The target is a B30.2/SPRY domain-containing protein from Teleostei.

Target sequence: MMKEKIEKMTEEISSLSEQIRAIEQELGAEDVSFLQSYKDTVKRAQCTLQDPEMVSGALVDVAKHLGNLKYRVWEKMLGTVQYTPVTLDPNTAHPRLSLSEDLTSVRPRDERQQVPDNPERFDQWVCVLGSEGFSSGRHCWDVEVGDVRYWILGVAKESIRRRGGFSLIPAAGVWSIYQINGEYAALTSPTTALTVKRKLQRIRVQLDWDRGELSFSDPSDNTPLYTFKHSFTERLFPLFWVGSGSPLQICPLKASLTLQ

Starting binder, a 90-residue minibinder: MKKDKFDFIVDAIIKLFEIMEEQRDTNDDKVVTKEEVEPVVKKFDPDDDVYEEFYPVLQFILILFDANSSGERVYRIVEKLLESFRKKKR

Predicted complex (target, then binder):
């Protein structure tokens, strides 16, 4: 009972240390000093748990301080992550793609739909763009990929071709990852295989336009998958290519910081 | 998917790789277009039924071929994709 509580608190301290380190990597120099008090709290909790004369009251105090620390780290992360509600632009969607009424879900159909032949619409690649493009700042969105058999998701530059075939690689202004039957890769030239422990239900996309970084991760445990680095010069739009009958769903949530 | 339809798709993919190999020998452009694929598919599907139904699969293969310089690497990926169709169909 006491040993079990100590083991759980030790795991919580390790998790908080990793979260603090992740926050430090995302923050500027002036914000790093803000985290020093959290680091000090983690160190004191570690020392308390290693005290061979620790008593039940000390364990309760450590649990209370860890709870307060988790809340403060979560609150700080909310202030540093710029959540962006992404919706899909039906004027760009290939005729085989069907969008949900709220423009947050896309699935392919066996038959082409009757849609206008407008110049911004993809006529060959089964792609759709997000409604809003980004030319500065940091943006984050999560995509529910579930049981979709194969897909490509990422960002594309505004000037990407809409008619005919074109390359879906960084040299052509597309930065993306793909999945087929649980195997993941970055769509580089040649493609870069990714090591993934289990089939992912959600993909987190994080764009830092100003720093030229586009990152893909598993939002359930913050495991990084891949990061593109590039000096962006154009507005970038979320890009989805969908070949399976199952839908891709943009999660309606802002950054998901769940306090157990 | 019926056996005949599956076999037809496999034959169309094999033919697509033959076209890509020919293009590599006579053309610097590695991007295969619909106009290059359509004649091959029409030999196997004159009514365009299979091409429209299988269009996303062929497209995914073309995207991978464009991104990779090795036909062997793309072939290995295609085998896994085809296996996923067979698992879906009983």
């Amino acid at each position: 009972m006491m040993k079990e509580k100590i083991e759980k608190m030790t795991e919580e301290i390790s998790s908080l240390s990793e979260q603090i380190r992740a926050i430090e990597q995302e923050l500027g120099a002036e914000d790093v000093s803000f985290l020093q008090s959290y680091k000090d709290t983690v160190k004191r909790a570690q020392c308390t748990l290693q005290d061979p004369e620790m008593v039940s009251g000390a364990l309760v105090d450590v649990a209370k301080h860890l709870g307060n620390l988790k809340y403060r780290v979560w609150e700080k992360m909310l202030g540093t992550v710029q959540y962006t509600p992404v919706t899909l632009d039906p004027n760009t969607a290939h005729p085989r793609l069907s969008l949900s009424e709220d423009l947050t879900s896309v699935r392919p159909r066996d038959e082409r739909q009757q849609v206008p032949d407008n110049p911004e619409r993809f006529d060959q690649w089964v792609c759709v763009l997000g409604s809003e493009g980004f030319s500065s700042g940091r943006h984050c969105w999560d995509v529910e990929v579930g049981d979709v058999r194969y897909w490509i998701l990422g960002v594309a530059k505004e000037s990407i071709r809409r008619r005919g075939g074109f390359s879906l690689i960084p040299a052509a202004g597309v930065w993306s990852i793909y999945q087929i039957n649980g195997e993941y890769a970055a769509l580089t030239s040649p493609t870069t295989a990714l090591t993934v422990k289990r089939k992912l239900q959600r993909i987190r996309v994080q764009l830092d336009w100003d720093r030229g970084e586009l990152s893909f991760s598993d939002p359930s445990d913050n495991t990084p998958l891949y990061t593109f680095k590039h000096s962006f010069t154009e507005r970038l739009f979320p890009l989805f290519w969908v070949g399976s009958g199952s839908p891709l769903q943009i999660c309606p949530l802002k950054a998901s910081l769940t306090l157990q | 998917m019926k056996k005949d339809k599956f076999d037809f798709i496999v034959d169309a993919i094999i033919k697509l790789f033959e076209i890509m190999e020919e293009q590599r020998d006579t053309n610097d452009d590695k991007v295969v277009t619909k106009e290059e694929v359509e004649p091959v598919v029409k030999k196997f599907d004159p009514d365009d039924d299979v091409y429209e139904e299988f269009y996303p699969v062929l497209q995914f293969i073309l995207i991978l071929f464009d991104a990779n310089s090795s036909g062997e690497r793309v072939y290995r990926i295609v085998e896994k994709l085809l296996e996923s169709f067979r698992k879906k169909k009983r």

Every structure and binding outcome here is a computed prediction, and none has been measured in an experiment.

## Positions 77, 80 and 85

Should p.Ile77Tyr + p.Lys80Val + p.Phe85Tyr be introduced into the binder, recognition of the target is predicted to stay about the same. All three sit on helix 4. Ile77 only grazes the target's Tyr178 and Ile180, while the larger Tyr77 packs against both and hydrogen-bonds to Tyr178. Val80 gives up the lysine's salt bridge to target Glu183 and rests on Asn181 instead. Tyr85 loses a faint contact with target Tyr150, and binder Ser84 gains a hydrogen bond to target Arg149.

The gains and losses may simply cancel. The starting design remains the template, the best design so far on which each candidate is built.

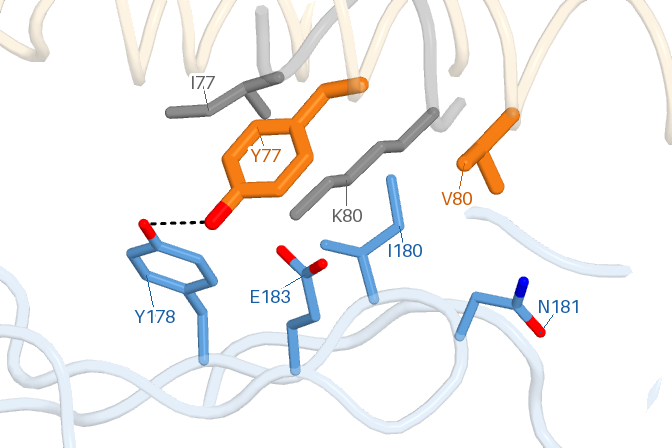
Mutations p.Ile77Tyr and p.Lys80Val, with old side chains in gray, new ones in orange, and target Tyr178, Ile180, Asn181 and Glu183 in blue. Here and below, any dashes link polar atoms that lie close in one sampled model; the text counts only contacts that most of the models share.

## Histidine at 88

This candidate models p.Lys88His, which appears to leave binding unaffected. Lys88, in a loop near the binder's C-terminus, lies against target Arg149, putting like charges together. Histidine makes no lasting contact with the target. Removing the repulsion, along with the packing, seems to bring no net benefit, so the template is unchanged.

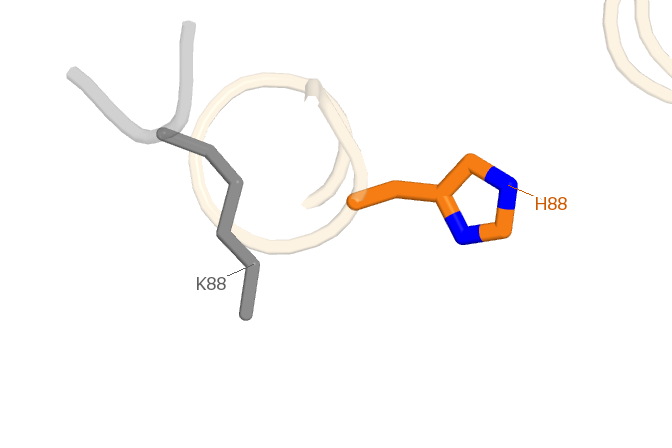
Mutation p.Lys88His, with the old binder overlaid on the new pose and no target residue near enough to draw.

## Positions 57, 60 and 85

The predicted outcome of p.Val57Leu + p.Phe60Leu + p.Phe85Ile is a complex of about the same stability. Phe60, on helix 3, sits among the target's Ile152, Tyr178, Ile180 and Trp241. Leu60 keeps Ile180 and Trp241 and exchanges the others for Tyr150, while Leu57 and Ile85 stay on the fringe. In this combination, at least, the hydrophobic patch appears to accept an aliphatic side chain in place of a ring. The mutations are not carried forward.

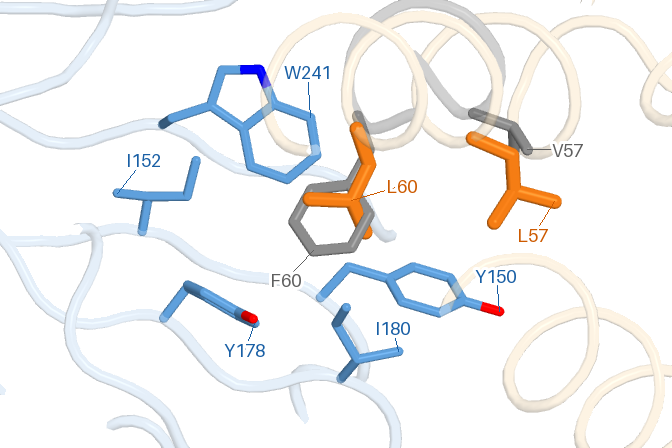
Mutations p.Phe60Leu and p.Val57Leu beside target Tyr150, Ile152, Tyr178, Ile180 and Trp241.

## Tyrosine at 53

The p.Glu53Tyr substitution is predicted to be neutral for affinity. Glu53, on helix 3, only brushes target Arg96, and the tyrosine finds no steady partner. The position probably contributes little with either residue, and the template keeps its glutamate.

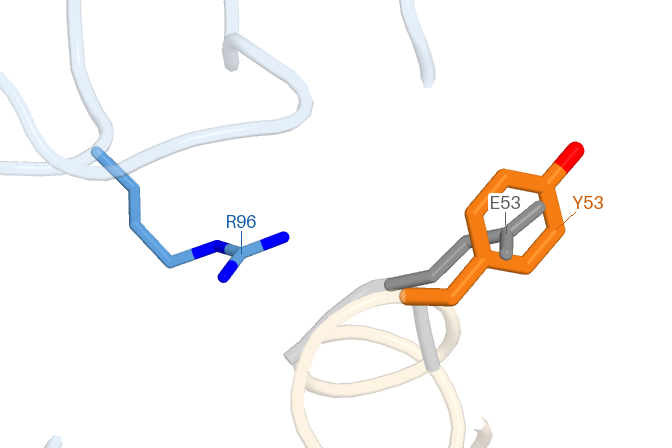
Mutation p.Glu53Tyr near target Arg96.

## Histidine at 59

The p.Gln59His mutation severely compromises predicted affinity. From helix 3, Gln59 hydrogen-bonds to the backbone of target Gln124 and Val126 and to Trp241, while packing against Trp125 and Trp241. With histidine, no reliable binding arrangement emerges, so there are no new contacts to inspect.

A glutamine amide donates and accepts hydrogen bonds at the end of a flexible arm. A shorter, stiffer histidine probably cannot reach the same partners. Gln59 stays.

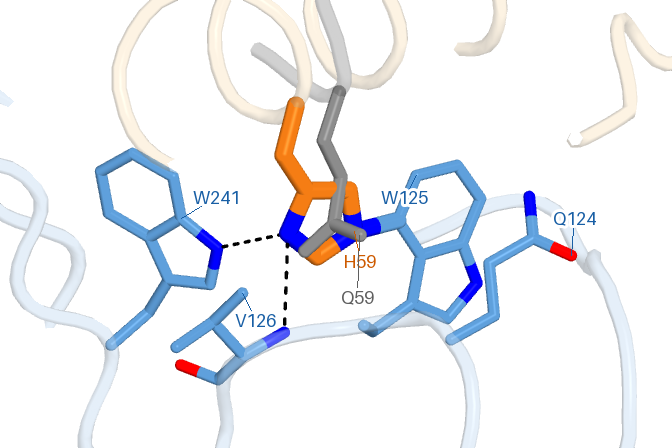
Mutation p.Gln59His with target Gln124, Trp125, Val126 and Trp241.

## Glutamate at 88

With p.Lys88Glu, the binder's modeled hold on the target is tighter than the template's. The like-charge pairing with target Arg149 becomes a salt bridge. Since histidine also removes the repulsion but brings no gain, the benefit likely comes from supplying an opposite charge. This candidate becomes the template.

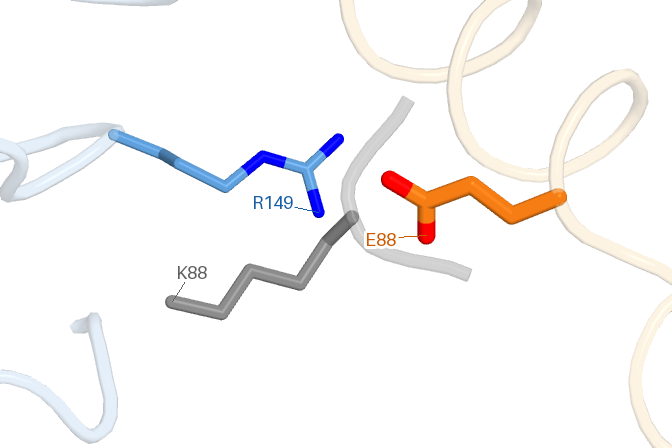
Mutation p.Lys88Glu beside target Arg149, with the old binder overlaid on the new pose.

## Positions 34, 55 and 66

Should p.Lys34Glu + p.Tyr55Phe + p.Asp66Asn be added, recognition of the target is expected to improve. On helix 2, Lys34 sits near the like charge of target Arg112, whereas Glu34 avoids that repulsion and hydrogen-bonds to target Gln124. On helix 3, Phe55 keeps the tyrosine's packing against target Arg96 and Val126 but loses its hydrogen bond to the Gln124 backbone. Asn66 holds target Ser167 through a backbone hydrogen bond.

Elsewhere, binder Thr33 settles against target Gln124 and Trp125. Binder Arg73 gains a hydrogen bond to target Thr191 as Asn68 lets go of it, and binder Glu52 loses a backbone hydrogen bond to target Arg96. Charge relief is a plausible contributor, but no mutation can be credited alone. All three enter the template.

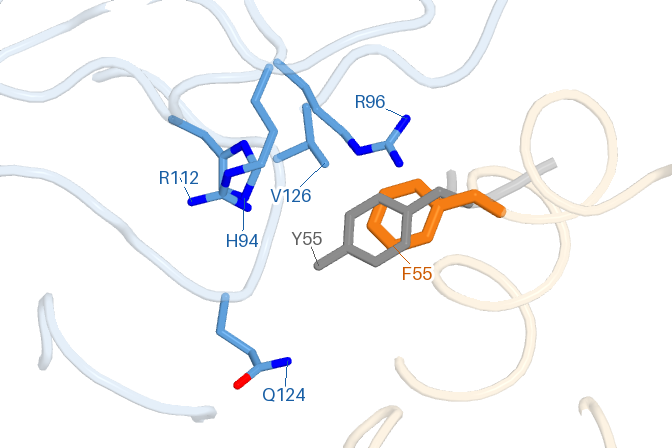
Mutation p.Tyr55Phe among target His94, Arg96, Arg112, Gln124 and Val126.

## Arginine at 81

Modeled here is p.Leu81Arg, and it appears to impair binding. Leu81, on helix 4, packs against the target's Tyr150 and Ile180. Arginine keeps Tyr150, loses Ile180 and brings a positive charge close to target Arg149. Poorer hydrophobic packing and repulsion could both contribute, and the template retains leucine.

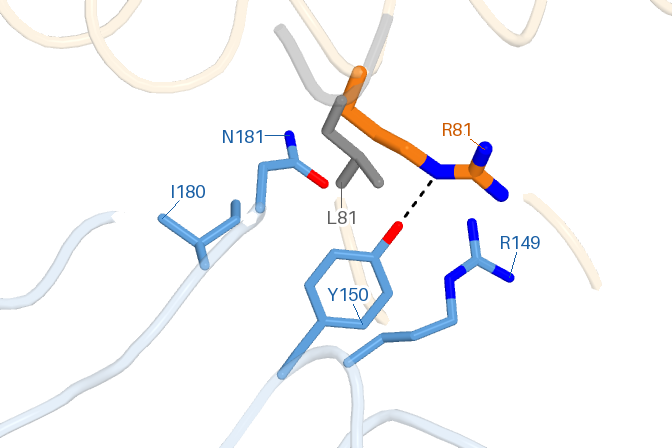
Mutation p.Leu81Arg with target Arg149, Tyr150, Ile180 and Asn181.

## Positions 31, 52 and 56

The computed outcome of p.Val31Gln + p.Glu52Tyr + p.Pro56Ala is a strongly destabilized complex. On helix 3, Glu52 forms a salt bridge with target Arg96. Tyr52 trades it for broad packing that includes target Arg96, Leu97, Pro108, Arg109, Asp110 and Val126, plus hydrogen bonds involving the backbone. Ala56 keeps target Tyr150 but shifts from Gly243 to Trp241, and the loop residue Gln31 loses valine's contact with target Phe166.

Binder Phe55 also slips off target Arg96, and Glu34 swaps its bond to target Gln124 for a salt bridge with Arg112. The many new contacts evidently do not make up for the changes, though the blame cannot be divided from this candidate alone. The template stands.

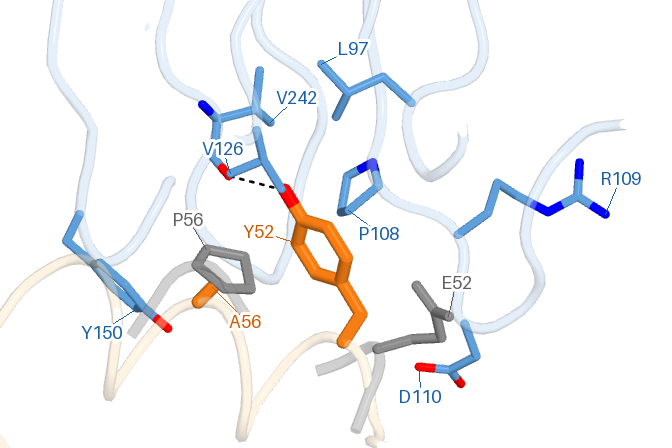
Mutations p.Glu52Tyr and p.Pro56Ala with target Leu97, Pro108, Arg109, Asp110, Val126, Tyr150 and Val242, the old binder overlaid on the new pose.

## Glutamine at 62

The p.Leu62Gln substitution reduces predicted affinity. Both side chains reach from helix 3 to target Trp125, but a polar amide is probably a poorer cover for the indole ring than leucine. The neighboring binder loop also rearranges: Thr33 leaves target Gln124 and Trp125, and replaces Val31 against target Gly165. Leu62 is kept.

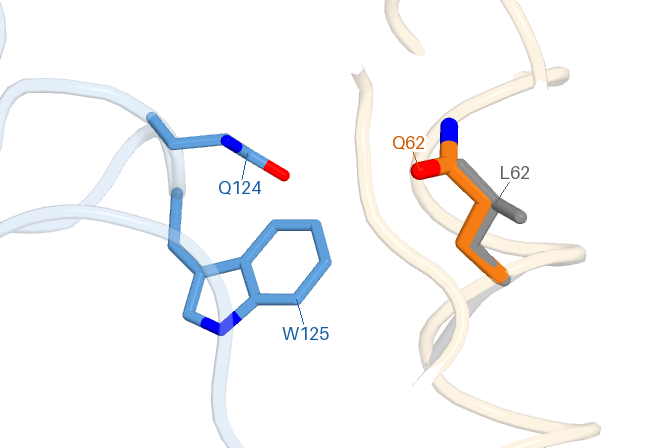
Mutation p.Leu62Gln beside target Gln124 and Trp125.

## Tyrosine at 52

The p.Glu52Tyr mutation, now alone, sharply compromises computed affinity. The ring lies against target Arg96 and Asp110, but the salt bridge to Arg96 is gone. This mutation is thus enough to produce a large loss like that of the earlier triple, which suggests that charge pairing matters more here than added surface. Glu52 stays in the template.

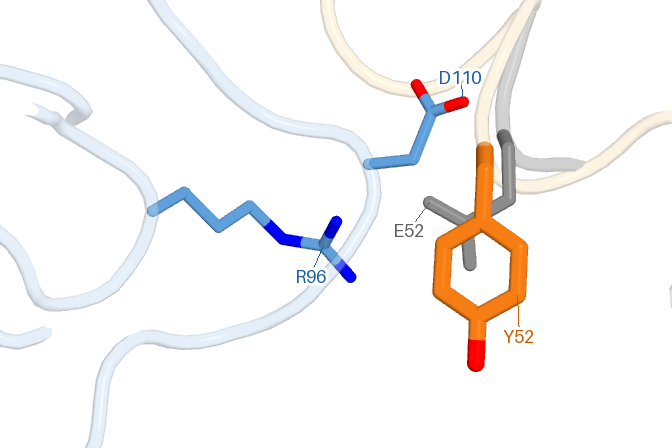
Mutation p.Glu52Tyr with target Arg96 and Asp110.

## Positions 55, 62 and 64

With p.Phe55Met + p.Leu62Asp + p.Leu64Phe, the predicted hold on the target is far looser than the template's. These helix 3 positions normally pack against the target: Phe55 on Arg96 and Val126, Leu62 on Trp125, and Leu64 on Tyr178. The mutant has no dependable docked position. A charged aspartate against Trp125 is a reasonable suspect, given the loss with glutamine there, but the other mutations may contribute. None is kept.

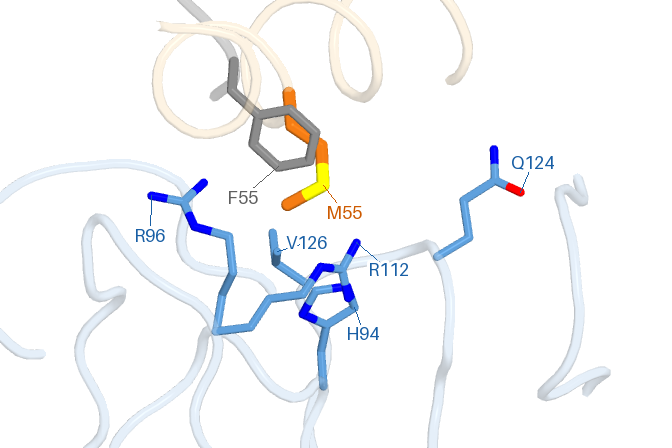
Mutation p.Phe55Met among target His94, Arg96, Arg112, Gln124 and Val126.

## Positions 57, 64 and 68

Should p.Val57Phe + p.Leu64Val + p.Asn68Glu be made, recognition of the target is predicted to deteriorate. Phe57 reaches target Tyr150 and Ile180, and Val64 still touches target Tyr178. In the loop after helix 3, Asn68 only skims the target, whereas Glu68 packs against Pro190 and Thr191 and hydrogen-bonds to the latter.

The contacts do not readily explain the decline. Binder Leu81 does lose target Tyr150, perhaps crowded out by the new ring. The template is unchanged.

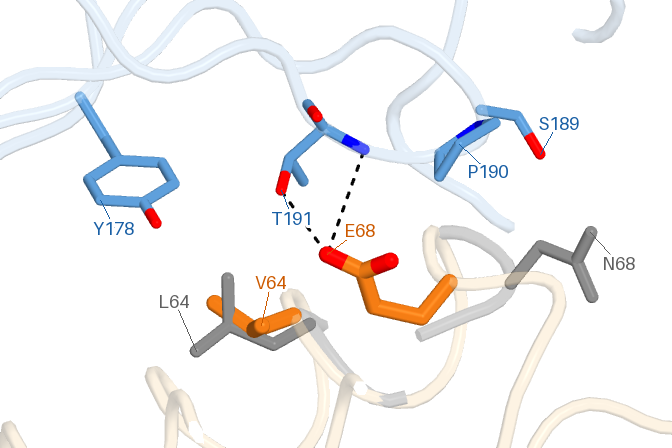
Mutations p.Asn68Glu and p.Leu64Val with target Tyr178, Ser189, Pro190 and Thr191.

## Positions 52, 55 and 73

This candidate models p.Glu52Phe + p.Phe55Met + p.Arg73Ser, which appears to impair binding greatly. Phe52 lies against target Arg109 and Asp110, with no salt bridge to Arg96, while Met55 preserves the packing on target Arg96 and Val126. On helix 4, the short Ser73 loses arginine's packing on target Pro190 and its hydrogen bonds to Thr191. Binder Thr33 and Glu34 also lose their grip on target Gln124.

The result fits the earlier cost of replacing Glu52, but the share due to each mutation is unknown. The candidate is set aside.

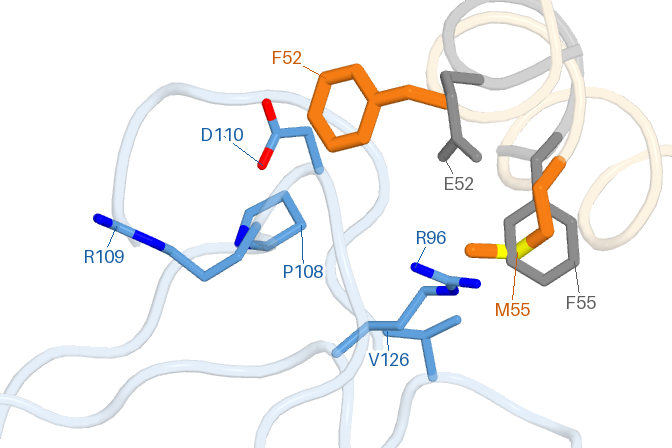
Mutations p.Glu52Phe and p.Phe55Met with target Arg96, Pro108, Arg109, Asp110 and Val126.

## What the predictions favor

The best design carries p.Lys34Glu + p.Tyr55Phe + p.Asp66Asn + p.Lys88Glu. It is predicted to bind far better than the starting design, with a confidently modeled interface.

Final sequence: MKKDKFDFIVDAIIKLFEIMEEQRDTNDDKVVTEEEVEPVVKKFDPDDDVYEEFFPVLQFILILFNANSSGERVYRIVEKLLESFRKEKR

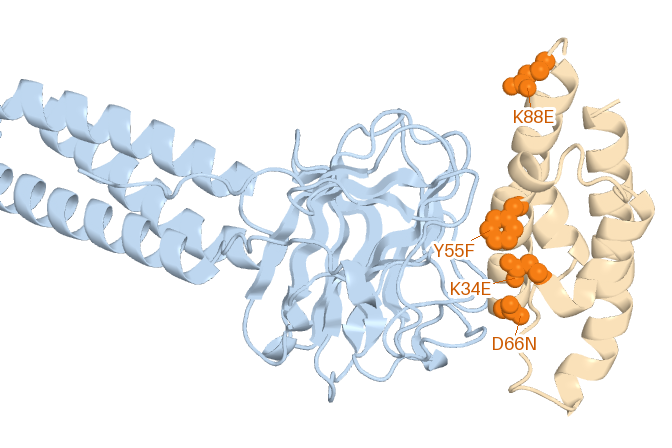
The final complex, with the target in pale blue, the binder in pale orange and the mutated side chains as orange spheres.

The predictions favor an interface built on binder helix 3. Its clearest requirements are glutamine at 59, bonding to target Trp241 and the backbone of Gln124 and Val126, and glutamate at 52, paired with target Arg96. Around these, nonpolar side chains suit the target's hydrophobic surface: Leu62 on Trp125, Phe60 and Ile63 around Ile152 and Trp241, and helix 4's Leu81 on Tyr150 and Ile180. Ile63 is never varied, so its role rests on contacts alone.

At the edges, the predictions favor acidic residues over lysine near the target's arginines. Glu88 helps on its own, although its salt bridge to target Arg149 is not a steady feature of the final model, where binder Ser84 bonds to that arginine. Glu34, Phe55 and Asn66 are supported only as a group, and Arg73's bonds to target Thr191 are never tested separately. Positions 53 and 85 appear tolerant.

The changes to avoid are histidine at 59, aromatic rings at 52, polar residues at 62 and arginine at 81. Extra contacts alone are a poor guide, since several candidates gain them and are still predicted to bind more weakly.